Side-chain substitutions in a helical minibinder of calmodulin

Target, eukaryotic calmodulin 1: MADQLTEEQIAEFKEAFSLFDKDGDGTITTKELGTVMRSLGQNPTEAELQDMINEVDADGNGTISFPEFLTMMARKMKDTDSEEEIREAFRVFDKDGNGYISAAELRHVMTNLGEKLTDEEVDEMIREADIDGDGQVNYEEFVQMMTAK

Starting binder, 93 residues: GKKQKRKLKKLRKRIAKRLAIKLADLLDDFDDKMRDWRKNRRKNRKAKKDGDKKGIKKSEEKIRKNIRKIWFVAAKILLTQKKLKMILMKIMQ

Folding the sequences together gives this model.
């Protein structure tokens, strides 16, 4: 099934939505969308918010129903899993922000996760991802590794 | 208002609990994947010592798969930790 929302997630979304549904009429304002999403631990950009609003507020009435909100969140969760999540993960590894993950950065991450890697183990992990053999992992190589089955 | 802030804090605590459970599951998976990787490394060293060409190929394929899964699980742990940290900071406000 392509359905990505669990009953637990739906309940959380409803609870967050309800906090901003002031009239109890099952709607929130488009101005409140960002606040609701941030209460759920999301961090949408202004451009993402505008895109979401444009897709559901066809009538231009400035309100969003709970079913419309659920549809938006289901779509966003699917997209985030594929592209934005991979990009965010790369940024966490690439602490210098230079577009590459070094052996030192990998070792640092793994140590924080409780694993003290040997030099051979670090080299093995880098080598598996390092298509061009430069001893580092660039974004394209990371994407291939995160999307490979 | 004060009532809304209390309700929001309660919701965030529940989300934080769910993220912590997810994080614990990911850490268990990470430990399992690390154990599998090191096991296959030992099998690979033994196969090389014995000159077992079939065993070398089999263990190297498993090691490649192990490493890809470890990269993936490590990334998921870091993302989940970041989300949990953000929620906990908002609870502390």

The site on calmodulin combined nonpolar side chains, among them L19, F93, M125 and M146, with many glutamates. The binder's first helix ran past target residues L19 and L40 toward E115 and E124, while its second lay along the target's M125, M146 and V92. All structures and changes in binding described here were computed, not measured. Each variant was made from the template, the best design up to that point, and compared with it.

K90L left predicted binding to the target essentially unchanged. The lysine, on the binder's second helix, only grazed target R38, and leucine did the same. Removing a positive charge near that arginine brought no evident benefit, perhaps because the two were scarcely in contact.

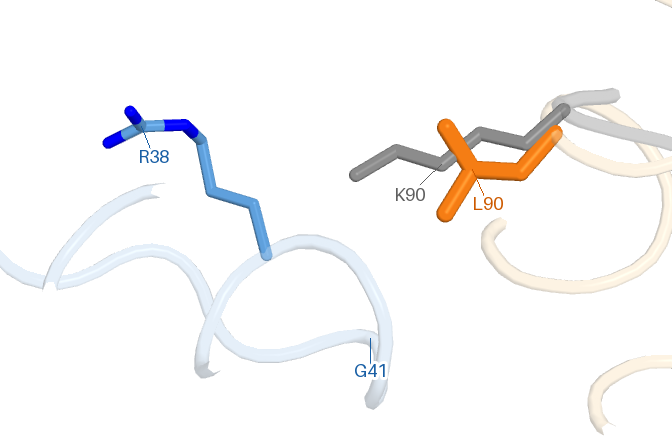
K90L near target R38 and G41, with the old side chain in gray, the new one in orange and target residues in blue. Here and below, any dashes link polar atoms that lie close in one sampled model; only those that persist from model to model count as bonds in the text.

In the M34I/F72K/L79V variant, predicted recognition of the target was improved over the template. On the first helix, I34 kept the methionine's contact with target E115 but lost M110. On the second, K72 lay against target M146 as the phenylalanine had, and added a hydrogen bond to the backbone of A148. V79 stayed beside target A89 and exchanged E88 for E85. Binder I15 and W37 also gained contact with target E12 and L117, respectively. Lysine can offer both a nonpolar stem and a polar tip, which may suit position 72, but no substitution could be credited separately. This variant became the template.

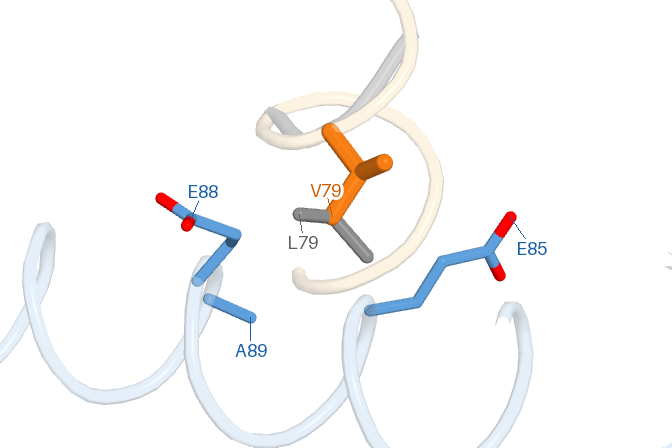
L79V with target E85, E88 and A89.

With L78I, the modelled hold of the binder on the target was about the same. Leucine on the second helix had rested against target V92, F93 and V109. Isoleucine kept V92 and F93 and traded V109 for A89, which binder V79 ceased to touch. This nonpolar patch apparently accepted either shape.

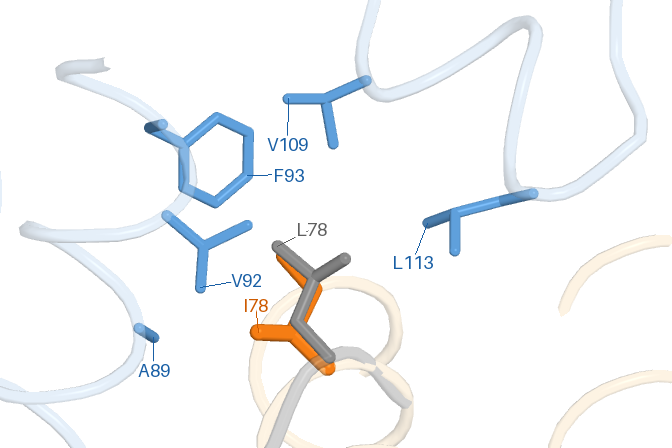
L78I among target A89, V92, F93, V109 and L113.

The R12Y substitution left the predicted stability of the complex unchanged. The arginine, on the first helix, had only brushed target R38 and S39. Tyrosine settled against S39, and binder R14 gained contact with target E12, but these additions were evidently too minor to matter.

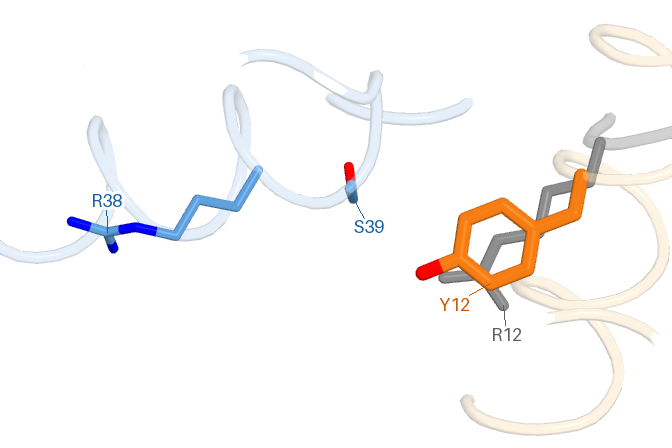
R12Y beside target R38 and S39.

R12H had no appreciable effect on computed binding. Histidine replaced the arginine's glancing contacts with a hydrogen bond to the backbone of target S39. An exposed hydrogen bond often does little more than replace one to water, which may explain why it offered no advantage.

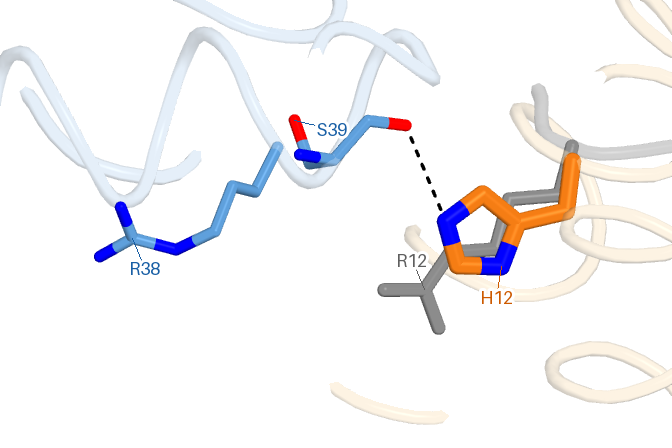
R12H beside target R38 and S39.

In the Q81F variant, modelled recognition of the target matched that of the template. The glutamine on the second helix had been at the fringe of target L113, and phenylalanine found no lasting contact. The added nonpolar surface seemingly had nothing to bury itself against.

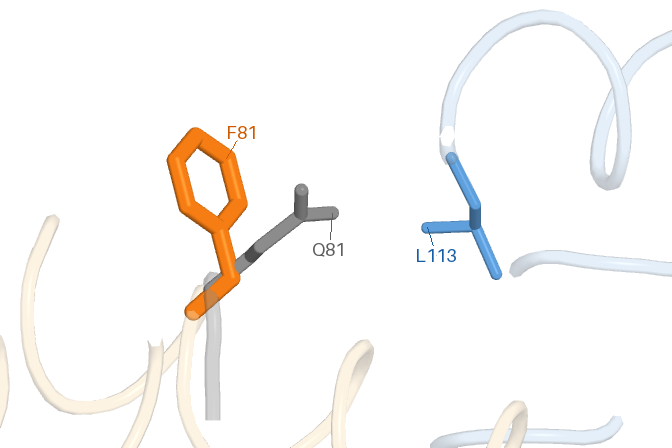
Q81F near target L113.

With L8Y, the binder's predicted hold neither tightened nor loosened. Tyrosine, early in the first helix, met target L19 and S39 just as leucine had, suggesting room for a ring but no need for one. Elsewhere, binder V79 gained contact with target E88, and binder R68 no longer lay against target E128.

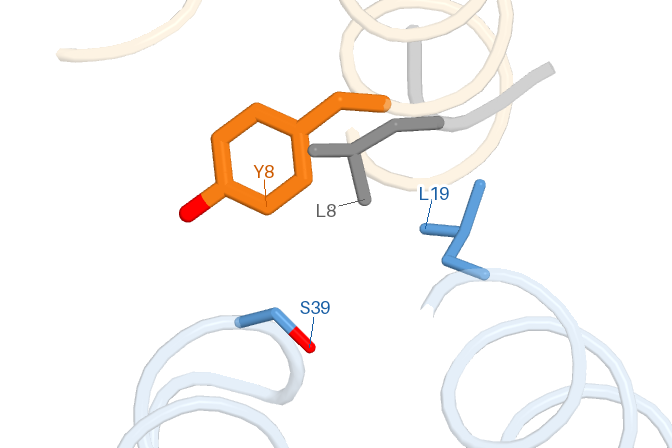
L8Y with target L19 and S39.

Together, K7M/R41L/K90W left the modelled complex about as stable as before. M7 preserved the lysine's contact with target L19, and position 90 made no steady contact as either lysine or tryptophan. On the first helix, R41 had formed salt bridges with target E120, E121 and E124, whereas leucine only skimmed the last two. Binder W37 also lost its hydrogen bond to E124. These polar interactions appeared dispensable, possibly because solvent weakened them, although compensation among the substitutions could not be excluded.

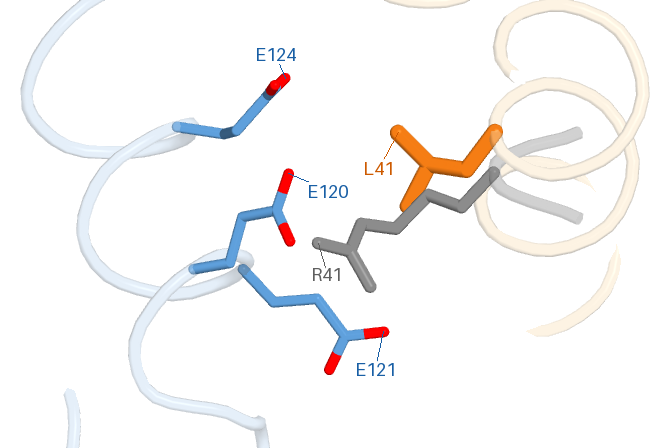
R41L facing target E120, E121 and E124.

I15Q/W71V/K90S greatly weakened predicted binding. W71, on the second helix, had filled a pocket lined by target F93, I101, L106, M125, A129, V137, F142, M145 and M146, and had formed a hydrogen bond to the backbone of M125. Valine reached only M145. Q15 gave up the isoleucine's contact with target L40 and made hydrogen bonds to E12 and the S39 backbone, while S90, like the lysine, had no steady partner. The emptied pocket was the likeliest cause, since calmodulin commonly grips its partners by a bulky nonpolar anchor, but the other substitutions may have contributed. The template was kept.

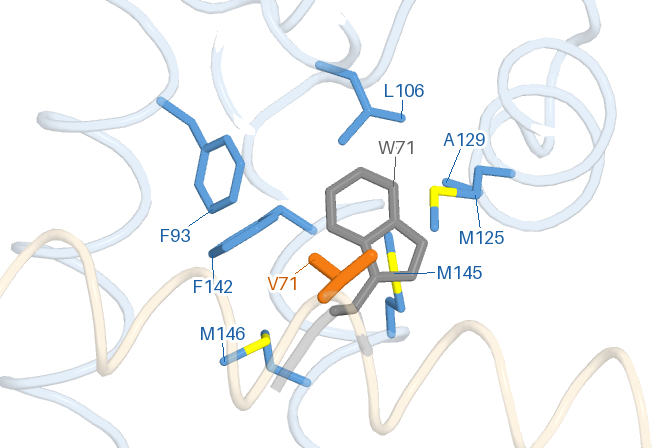
W71V with target F93, L106, M125, A129, F142, M145 and M146.

In the R14K/D31K/I34M variant, computed recognition was on a par with the template. K14 maintained the arginine's salt bridge to target E15. D31K removed a negative charge close to target E115, though the lysine found no stable partner. M34 regained target M110 alongside E115, while binder W37 lost target L117. Relieving the charge repulsion thus gave no net gain in this combination, and isoleucine did not seem essential at position 34.

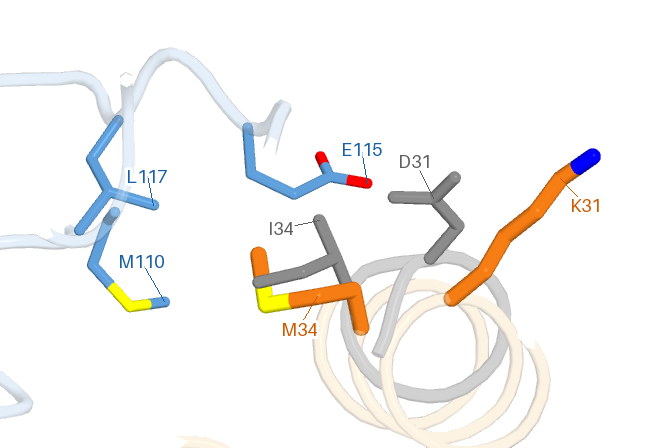
I34M and D31K near target M110, E115 and L117.

With R12I/R38Q/W71M, the predicted hold on the target loosened greatly. Methionine at position 71 reached target F93, L106 and M145, but lost the rest of the pocket and the backbone hydrogen bond. On the first helix, binder R38 had made salt bridges to target E115 and E121 and a hydrogen bond to the K116 backbone; glutamine offered only a hydrogen bond to E121. I12 remained marginal, near target S39. Both variants lacking W71 had fared badly, suggesting that neither a small nor a flexible side chain could replace its broad ring, although the lost salt bridges might also have mattered here. The template again stood.

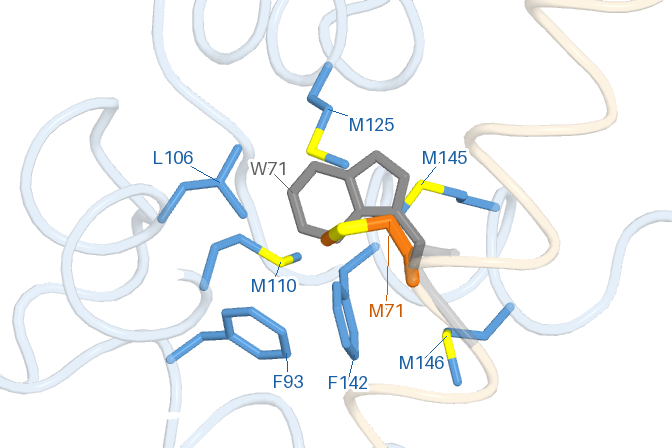
W71M with target F93, L106, M110, M125, F142, M145 and M146.

The R14L substitution neither stabilized nor destabilized the predicted complex. Leucine exchanged the salt bridge to target E15 for close contact with A11, E12 and E15. Nearby, binder L11 gained target S39, while binder Q4 and L8 lost their interactions with target L19. The gains and losses along the first helix may have cancelled.

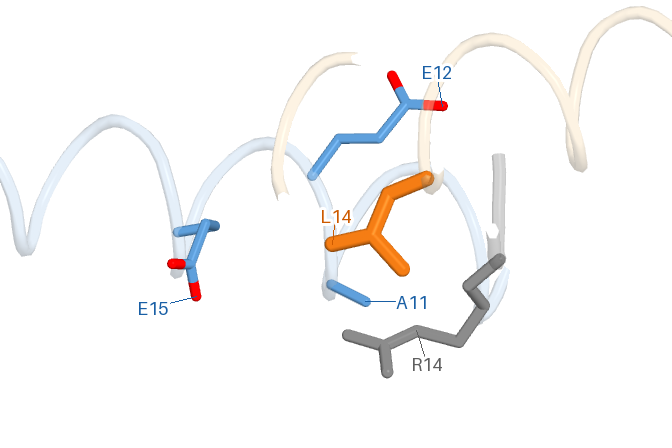
R14L against target A11, E12 and E15.

Q4F left modelled binding much as it was. Near the start of the first helix, the glutamine's hydrogen bond to the backbone of target L19 gave way to a ring resting on L19 and F20. One modest interaction had apparently replaced another.

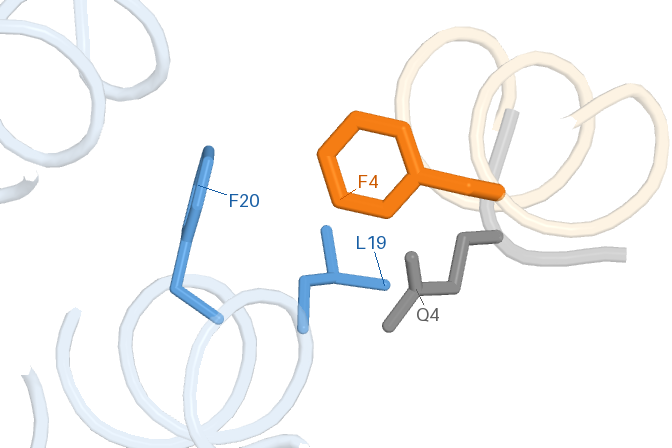
Q4F with target L19 and F20.

In the Q4L/Q81E/K82L variant, predicted recognition was comparable to that of the template. L4 replaced the backbone hydrogen bond with nonpolar contact to target L19, and E81 stayed as remote from target L113 as the glutamine. On the second helix, L82 lost the lysine's salt bridge to target E88 and leaned against E88 and V92 instead. Trading polar for nonpolar contacts again brought no net change.

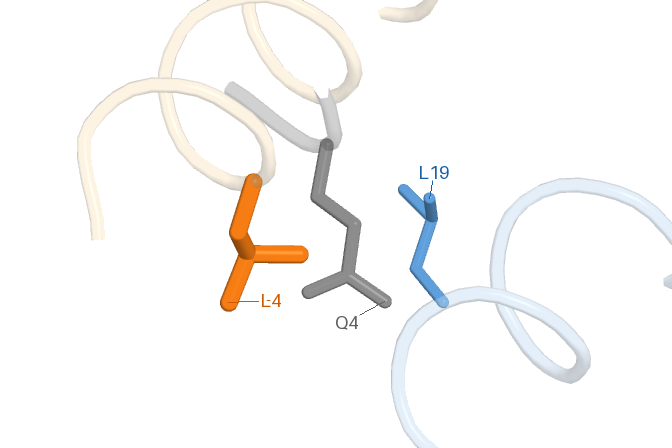
Q4L beside target L19.

With M86S, the computed hold on the target was effectively unchanged. The methionine, late in the second helix, had hardly reached target G41, and serine made no persistent contact, so there was presumably little to lose.

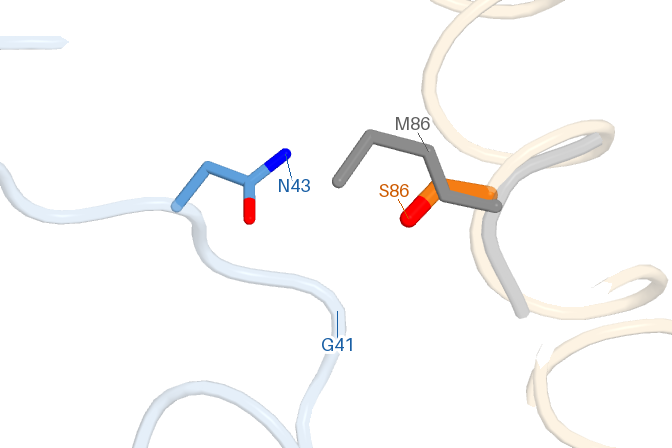
M86S near target G41 and N43.

The R18Y substitution stabilized the predicted complex. Arginine on the first helix had formed salt bridges with target E8 and E12, whereas tyrosine only grazed Q9, and binder I15 lost its contact with E12. The contacts did not explain the improvement, but because the substitution was made alone, it could be credited. This variant became the template.

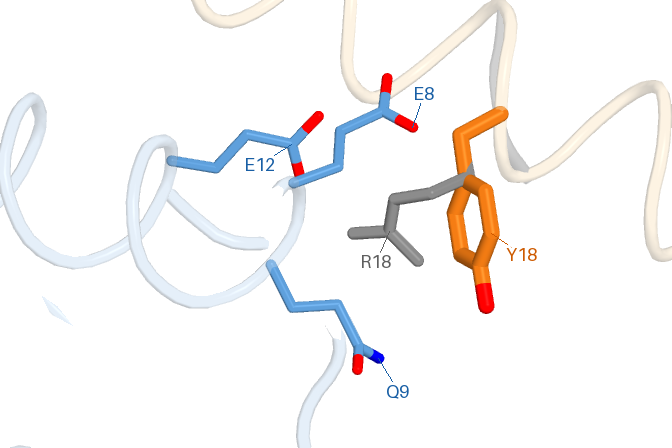
R18Y near target E8, Q9 and E12.

Y18R/A75Y/I87M weakened predicted binding. The restored R18 recovered its salt bridge to target E12. On the second helix, A75 had touched only target M146; tyrosine also reached D81, I86, A89 and F142, with a hydrogen bond to D81. M87 made only glancing contacts where isoleucine had rested on target G41. Meanwhile binder K72, L78 and V79 lost contact with target M146, V109 and A89, respectively. The large ring may have displaced its neighbours, but undoing R18Y could itself have accounted for the decline.

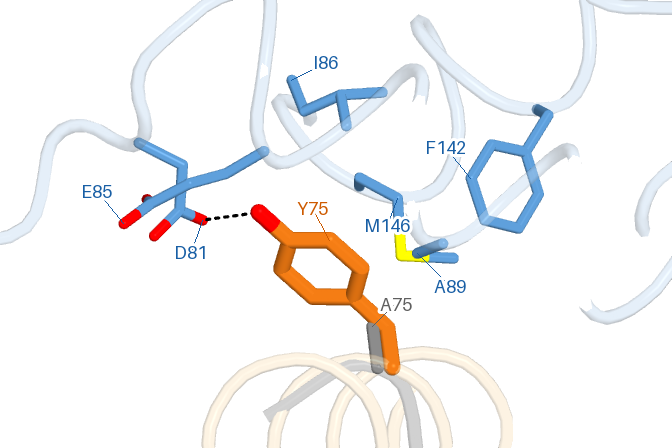
A75Y among target D81, E85, I86, A89, F142 and M146.

In the Y18R/A75Y/L78I variant, modelled recognition was poorer than in the template. R18 and Y75 made the same contacts as in the preceding variant, and I78 again traded target V109 for A89. Binder I77 lost target L113, and V79 lost A89. Since L78I alone had been neutral, suspicion fell on the other two substitutions, whose effects were not separated. Whatever its own effect, the extra contact from Y75 did not make up for the reversal at position 18.

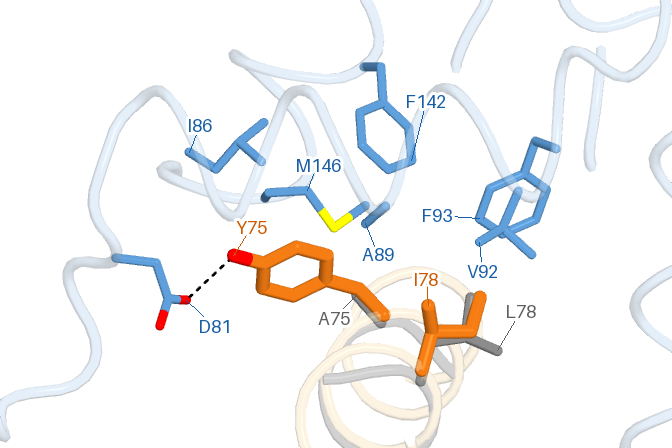
A75Y and L78I with target D81, I86, A89, V92, F93, F142 and M146.

The best design overall therefore carried R18Y/M34I/F72K/L79V. Its interface was modelled with confidence, and it was predicted to bind better than the starting design.

Final binder: GKKQKRKLKKLRKRIAKYLAIKLADLLDDFDDKIRDWRKNRRKNRKAKKDGDKKGIKKSEEKIRKNIRKIWKVAAKILVTQKKLKMILMKIMQ

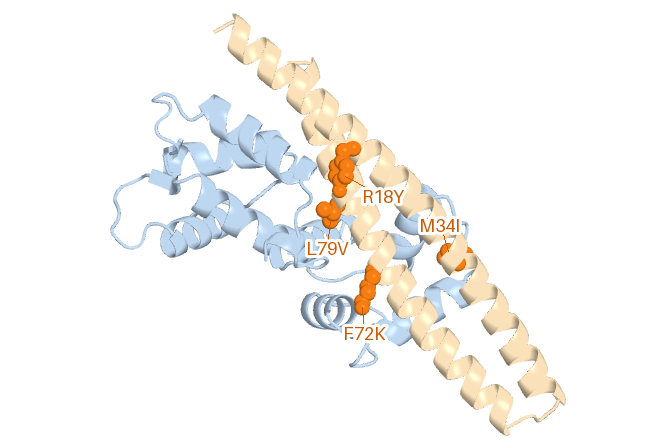
The final complex, with the target in pale blue, the binder in pale orange and side chains that differ from the start as orange spheres.

The predictions favored a binder anchored by tryptophan at position 71, filling the target pocket around F93, M125 and M145. Nonpolar binder residues surrounded this anchor: I67 and I70 against target M125, F30 and I77 against L113, W37 against L117 and M125, and leucine or isoleucine at 78 against V92 and F93. Of these, only position 78 was varied. The favored design also had tyrosine rather than arginine at 18, and I34, K72 and V79 as a group.

Binder R38, R41, R68 and K83 paired with target glutamates, yet salt bridges were an unreliable guide, since those at 14, 41 and 82 were lost without a net predicted penalty. Binder positions 4, 8, 12, 81, 86 and 90 tolerated changes without evident reward. The predictions argued most strongly against combinations that shrank W71, and also against pairing a bulky tyrosine at 75 with a return to arginine at 18.